Designing a minibinder for a streptococcal Knr4/Smi1-like protein

The target is a Knr4/Smi1-like domain-containing protein from Streptococcus.

Target sequence: MLRIFPFDQIGVSDALVQFERKYKLILPEEYRNFLLKYNGGITLQTSFKIKKESSDIRAFYGFENAEYEYNFQYLMDHDFLSDYIEVDYLPIAEDSFGNYILLGIAKQNYNQIAFFDHEKQKIIPFLVSFKEFLGSIKSKVCKIKSIDERIQKMKEVNSPVIVDDELKAIWQEEIDKYAGREQVIVKL

Starting binder sequence: MSREERRRLYRRYERALKRAKRRGSPAYRPLFFAAPHPDSTPEASEAYFALHAAEFERLLDEVEAED

Backbone model:
Amino acid sequence: MLRIFPFDQIGVSDALVQFERKYKLILPEEYRNFLLKYNGGITLQTSFKIKKESSDIRAFYGFENAEYEYNFQYLMDHDFLSDYIEVDYLPIAEDSFGNYILLGIAKQNYNQIAFFDHEKQKIIPFLVSFKEFLGSIKSKVCKIKSIDERIQKMKEVNSPVIVDDELKAIWQEEIDKYAGREQVIVKL
Amino acid sequence: MSREERRRLYRRYERALKRAKRRGSPAYRPLFFAAPHPDSTPEASEAYFALHAAEFERLLDEVEAED
């Protein structure tokens, strides 16, 4: 069950049309519907395991008001997508390790998920649809803990990390980012 | 430190931690305890590593030299 902090959906329909025109592709309907409904988003405490491959998922990419590093505009500006599109895949998400979730966009692999392994420099086909891939994902209910709760946990695990004002500022910015936000269960 | 440099340092750390855990390496504990609160998001961890980039780079250099 995938839980996501979705991006803003404003303008995604027009962005999809322009994207498909630019790359001369037709996005699989399951993925198009996901983008129209959620526009990608941040995935905290989210993982998958398919066959012998497992990883986390950090974010699904989105359009328009999606966060900068997870925005298709950023990926296009840095020419990240072309090498994958040339081999019939679209990157649609990333993990914490520099690997990518890919979606098949040609006839022979249409709507099939693959995994790009950075260490192996290989694309590993999972031979499952986008919707089936979403069904394989496990997301924990994520609670962003207070500074006091984090300090207590650090004591419990005997962490040597010193909790100074700089670390508290980092944690406060995280807390502020997610304040008033809730994960959404992805339903297609 | 640029956003791209932060992300590269974080990915490098996460790969090293994952390898050390898988191999049962003595590097696992120093890597694990170098990071902040266990439930910190990847973004918060990136910011923390950016504050201590030289120390983390030295740690990673030492760990990778022994691989």

All structures and all effects of sequence changes described here are computed predictions, not measurements.

1. What happens to predicted affinity when the binder takes arginine in place of Phe32, tyrosine in place of Phe33 and phenylalanine in place of Ser45? It falls sharply. Of the original residues, only Phe33, in helix 2, makes steady contact, resting against the target's Ser159 and Pro160. The mutant cannot be placed reliably on the target, and no single replacement can be blamed. The starting design remains the running best.

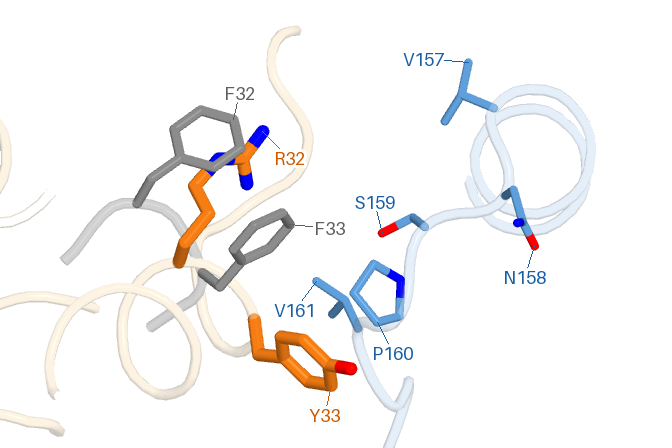
Arginine in place of Phe32 and tyrosine in place of Phe33 near target Ser159 and Pro160, with old side chains gray, new ones orange and target residues blue. The close-ups each come from a single predicted structure, whose polar contacts are dashed; the discussion ignores those that don't recur across predictions.

2. Is histidine in place of Tyr10 predicted to be enhancing, neutral or detrimental for affinity? Detrimental. Tyr10, in helix 1, lies against the target's Ser96, whereas histidine only grazes that residue and target Arg58. The smaller ring probably fills this space less well, and the tyrosine stays.

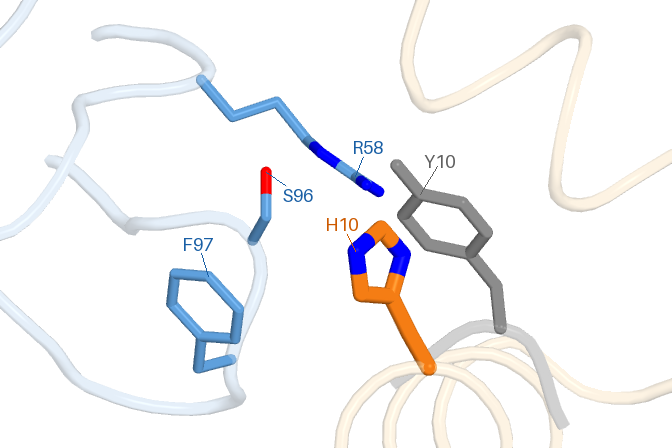
Histidine in place of Tyr10, beside target Arg58, Ser96 and Phe97.

3. What is the expected binding outcome of tyrosine in place of Arg7 together with isoleucine in place of Tyr48? Probably greatly diminished binding. Arg7, in helix 1, forms a salt bridge with the target's Glu94, while Tyr48, in helix 3, covers target Val161 and Leu167. Losing either the charge or the large ring could explain why no dependable bound arrangement emerges. Neither replacement is kept.

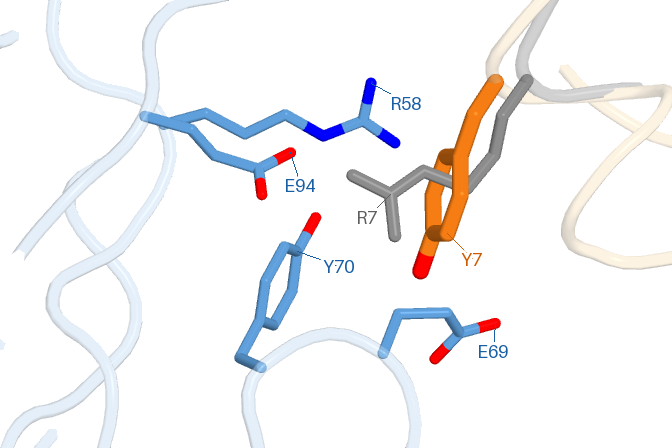
Tyrosine in place of Arg7, overlaid on the earlier design's pose near target Arg58, Glu69 and Glu94.

4. How does modelled affinity respond to histidine in place of both Thr41 and Ala44? It drops steeply. Thr41, in the loop before helix 3, touches the target's Leu44 and hydrogen-bonds to its Glu174, and Ala44 brushes target Ile170 and Glu174. Two rings may be too bulky here, although the mutant's placement is too uncertain to show it. The running best is unchanged.

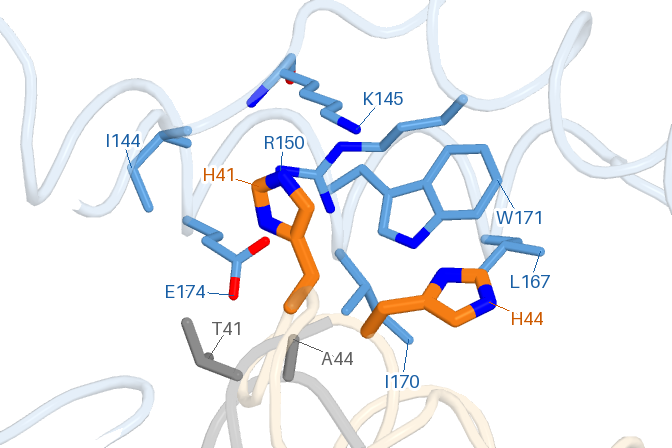
Histidines in place of Thr41 and Ala44, overlaid on the earlier design's pose near target Ile170, Trp171 and Glu174.

5. Would you class the predicted effect of serine in place of Thr41 as enhancing, neutral or detrimental? Enhancing. Serine keeps a hydroxyl group and a hydrogen bond to the target's Glu174, but gives up threonine's methyl group and its packing against target Leu44. A smaller residue may let the loop settle more easily, though the contacts do not clearly explain the gain. This mutant becomes the running best, carrying Ser41 forward.

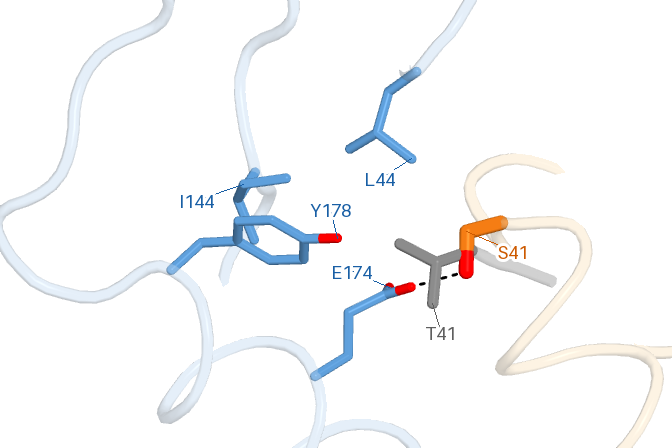
Serine in place of Thr41, beside target Leu44 and Glu174.

6. What should we expect of binding with asparagine in place of Ala35? Probably diminished binding. This loop alanine lightly touches the target's Ser159 and Val161. Asparagine holds no lasting contact, and the binder's neighboring Pro36 comes away from target Met154. A larger, polar side chain may unsettle the loop beside this nonpolar surface, so Ala35 stays.

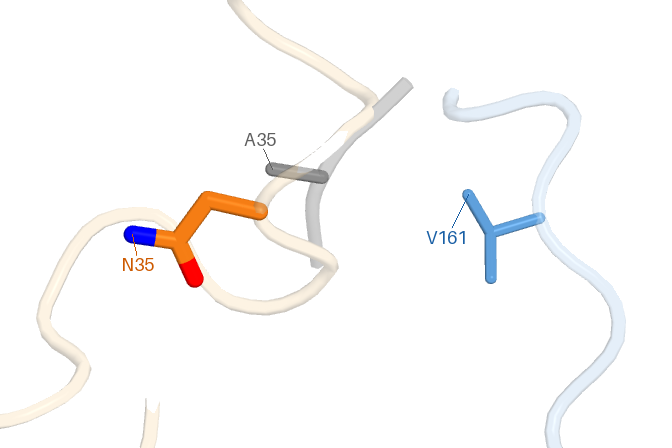
Asparagine in place of Ala35, near target Val161.

7. What happens to computed affinity with aspartate in place of Arg7, alanine in place of Lys18 and isoleucine in place of Ser40? It falls a long way. In the running best, Arg7 pairs with the target's Glu69 and Glu94, Lys18 skims its Phe97, and Ser40 hydrogen-bonds to its Trp171. Aspartate could be repelled by the glutamates, and isoleucine's side chain cannot hydrogen-bond. With no trustworthy complex to inspect, these remain guesses, and all three replacements are dropped.

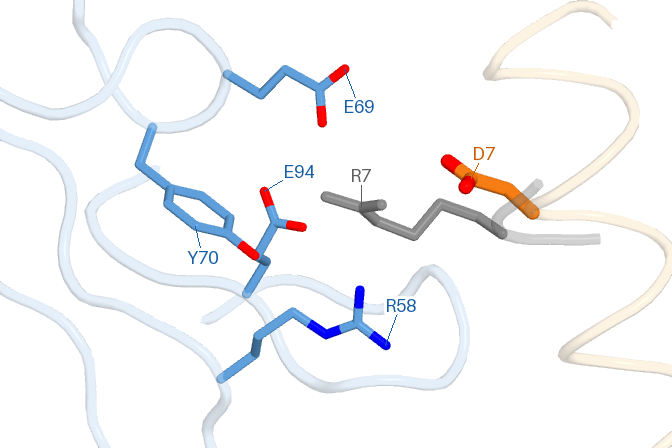
Aspartate in place of Arg7, overlaid on the earlier design's pose near target Arg58, Glu69 and Glu94.

8. Is phenylalanine in place of Arg7, on its own, enhancing, neutral or detrimental for predicted affinity? Strongly detrimental. The ring finds packing against the target's Ser96, Phe97 and Gly98, but this position's salt bridges to target Glu69 and Glu94 disappear. Positive charge seems to be worth more here than nonpolar contact, even with the target's Arg58 nearby, which also fits the tyrosine and aspartate mutants. Arg7 stays.

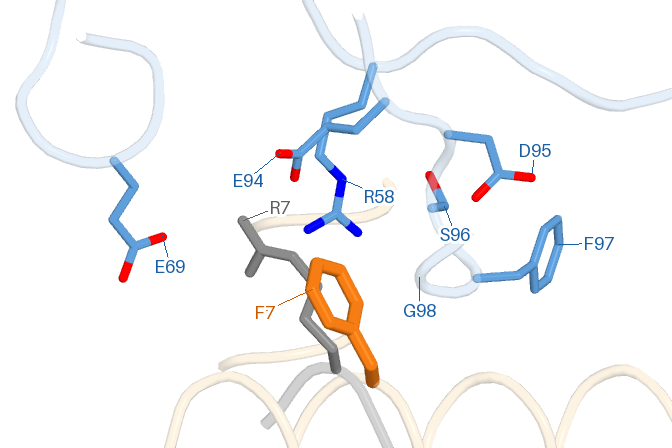
Phenylalanine in place of Arg7, among target Glu69, Glu94, Ser96, Phe97 and Gly98.

9. What is the expected binding outcome of tryptophan in place of Arg3, phenylalanine in place of Ala35 and lysine in place of Ser41? Probably much weaker binding. Trp3, in helix 1, lies against the target's Tyr68, Glu69 and Tyr74 but lacks arginine's salt bridge to target Glu94. Phe35 only just reaches target Val161, and Lys41 gains packing while hydrogen-bonding to target Glu174 through its backbone alone. Added bulk apparently fails to make up for the lost polar contacts, and the running best stands.

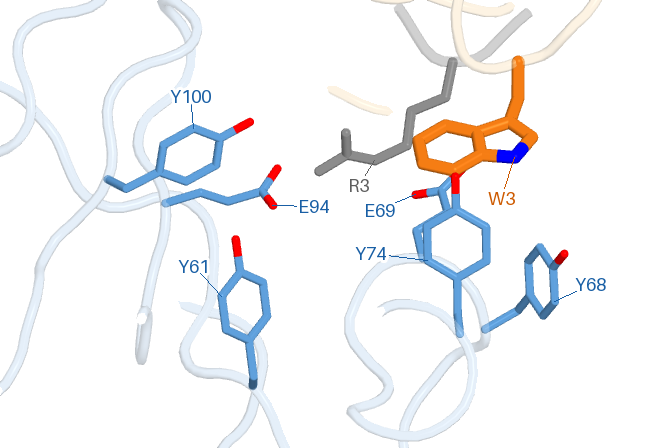
Tryptophan in place of Arg3, beside target Tyr68, Glu69, Tyr74 and Glu94.

10. Where does predicted affinity go with isoleucine in place of Tyr48 as the only replacement? Sharply down. Tyr48 rests on the target's Leu167 in the running best, and without it the model finds no convincing way to seat the binder. Isoleucine is hydrophobic too, so the ring's reach or flat shape is probably what matters. Tyr48 is retained.

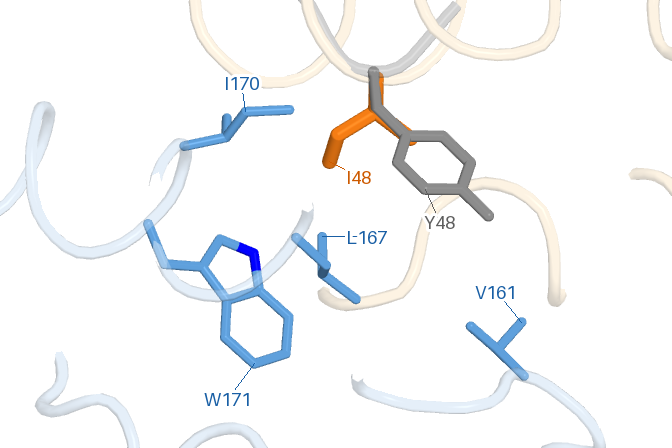
Isoleucine in place of Tyr48, near target Val161, Leu167 and Ile170.

11. Are valines in place of Phe33 and His37 together enhancing, neutral or detrimental for modelled affinity? Very detrimental. Val33 keeps phenylalanine's contact with the target's Pro160 but loses its Ser159. In the loop, Val37 reaches target Met154, Leu167 and Trp171, where histidine has no steady partner, but the binder's Pro36 loses its hold on the first two. The loop thus seems largely to trade contacts while helix 2 loses coverage. Neither valine is kept.

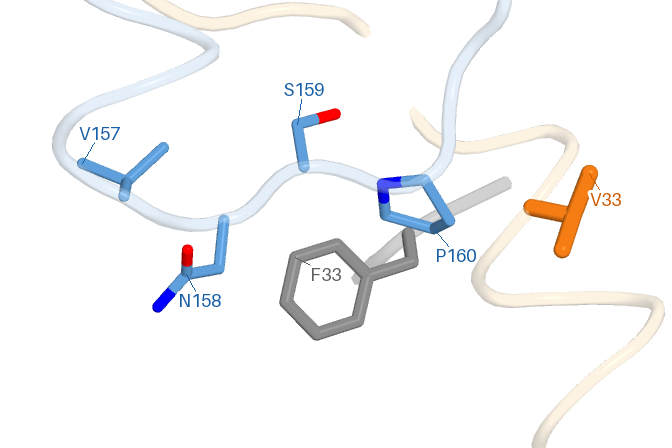
Valine in place of Phe33, beside target Ser159 and Pro160.

12. What binding outcome should we expect from arginine in place of Glu14 and glutamate in place of Pro36? Probably improved binding. Glu14, in helix 1, merely leans on the target's Phe97. Arginine keeps that contact and adds a salt bridge to target Asp56 and a hydrogen bond to target Ser96, while the binder's Arg11 gains a salt bridge to target Glu94. Glu36 gives up proline's packing on target Met154 and Leu167. Arginine looks the likelier source of the gain, but this mutant cannot separate the two. Both join the running best.

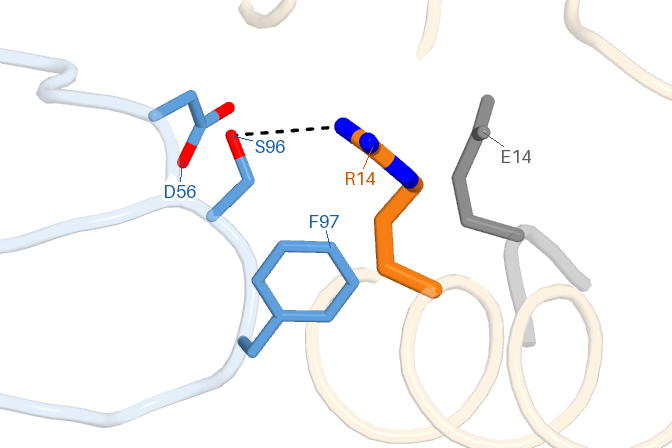
Arginine in place of Glu14, beside target Asp56, Ser96 and Phe97.

13. What happens to predicted affinity when glutamate is introduced in place of Arg3? It falls. Arg3 now sits against the target's Tyr68 and forms a salt bridge with its Glu69. The replacement puts a negative charge beside that same acid, presumably turning attraction into repulsion. Arg3 stays.

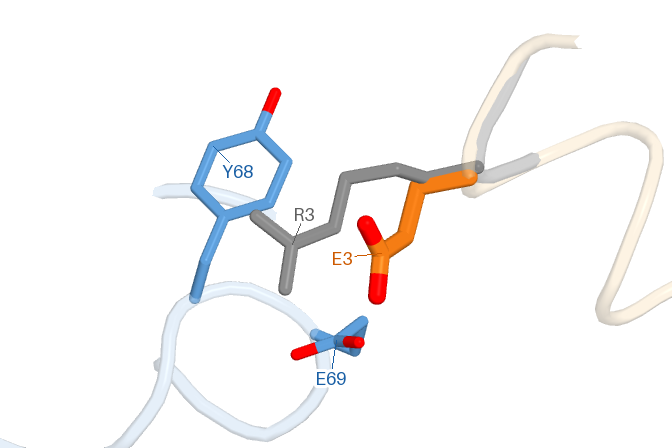
Glutamate in place of Arg3, beside target Tyr68 and Glu69.

14. How would you classify the predicted effect of phenylalanine in place of His37, histidine in place of Pro42 and isoleucine in place of Phe49: enhancing, neutral or detrimental? Enhancing. His37 by now touches the target's Val161 and Leu167, and phenylalanine extends this to its Met154 and Trp171, a hydrophobic cluster that should suit a nonpolar ring. In helix 3, His42 keeps proline's contact with target Arg58 and adds target Ser96, while position 49 makes no steady contact either way. Credit cannot be divided, and all three replacements enter the running best.

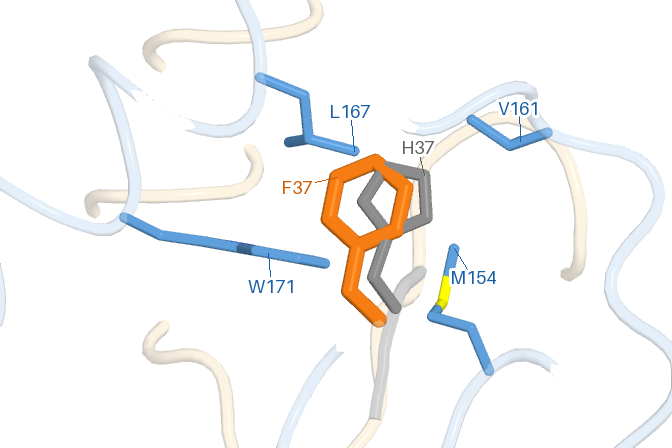
Phenylalanine in place of His37, among target Met154, Val161, Leu167 and Trp171.

15. What is the expected effect on binding of phenylalanine in place of Arg14? Probably a large loss. The ring still meets the target's Phe97, but the salt bridge to its Asp56 and the hydrogen bond to its Ser96 are gone. Glutamate, arginine and phenylalanine all touch Phe97 from this position, so arginine's polar contacts probably set it apart. Arg14 remains.

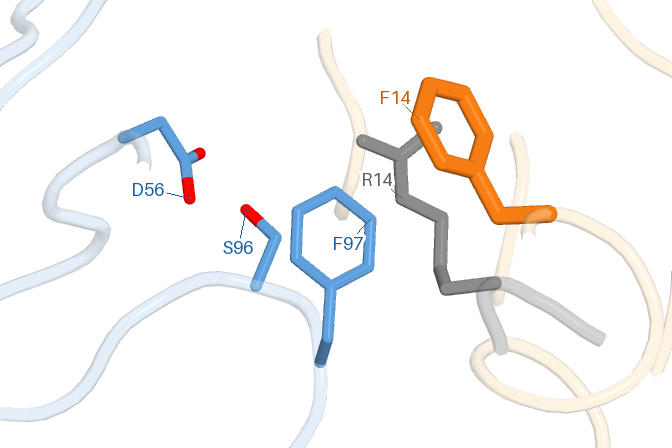
Phenylalanine in place of Arg14, beside target Asp56, Ser96 and Phe97.

16. How does computed affinity respond to tyrosine in place of both Phe37 and Ser40? It declines. Tyr37 keeps contact with the target's Met154 but leaves its Val161, Leu167 and Trp171 for its Lys153 and Val157. Tyr40 retains serine's hydrogen bond to target Trp171 and loses the one to target Arg150. The added hydroxyl at 37 or the bulk at 40 may draw the loop off the hydrophobic cluster. Neither replacement is kept.

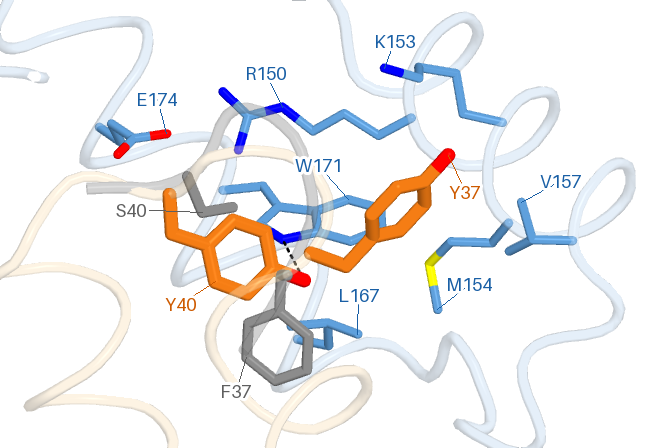
Tyrosines in place of Phe37 and Ser40, near target Arg150, Lys153, Met154, Val157 and Trp171.

The overall best is mutant 14, which has a confidently modelled interface and is predicted to bind far better than the starting design. Its new residues are Arg14, Glu36, Phe37, Ser41, His42 and Ile49.

Final binder sequence: MSREERRRLYRRYRRALKRAKRRGSPAYRPLFFAAEFPDSSHEASEAYIALHAAEFERLLDEVEAED

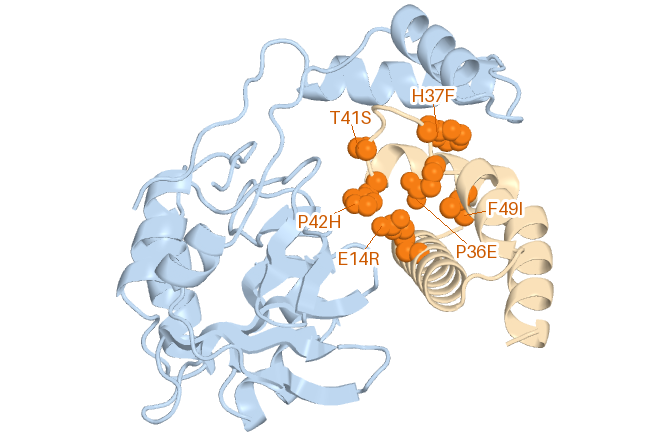
The final complex, with the target pale blue, the binder pale orange and side chains that differ from the start as orange spheres.

For this target, the predictions favor arginines along the binder's helix 1: Arg3 facing target Glu69, Arg7 and Arg11 facing target Glu94, and Arg14 reaching target Asp56 and Ser96. Single replacements support this at positions 3, 7 and 14, and also favor tyrosine over histidine at position 10.

They also favor aromatic rings against the target's nonpolar surface. The clearest case is the binder's Tyr48, on target Leu167 and Ile170. Phe33 on target Pro160, and Phe37 among target Met154, Val161, Leu167 and Trp171, fit the pattern, although both are tested only in combination. In the binder's loop, small hydrogen-bonding residues appear preferred, with Ser41 at target Glu174 and, less certainly, Ser40 at target Arg150 and Trp171.

The predictions argue against acidic or aromatic residues at binder positions 3, 7 and 14, against exchanging the contact rings for shorter branched side chains, and against enlarging Ala35, Ser40 or Ser41. Extra packing, in particular, appears to be a poor trade for a well-placed salt bridge.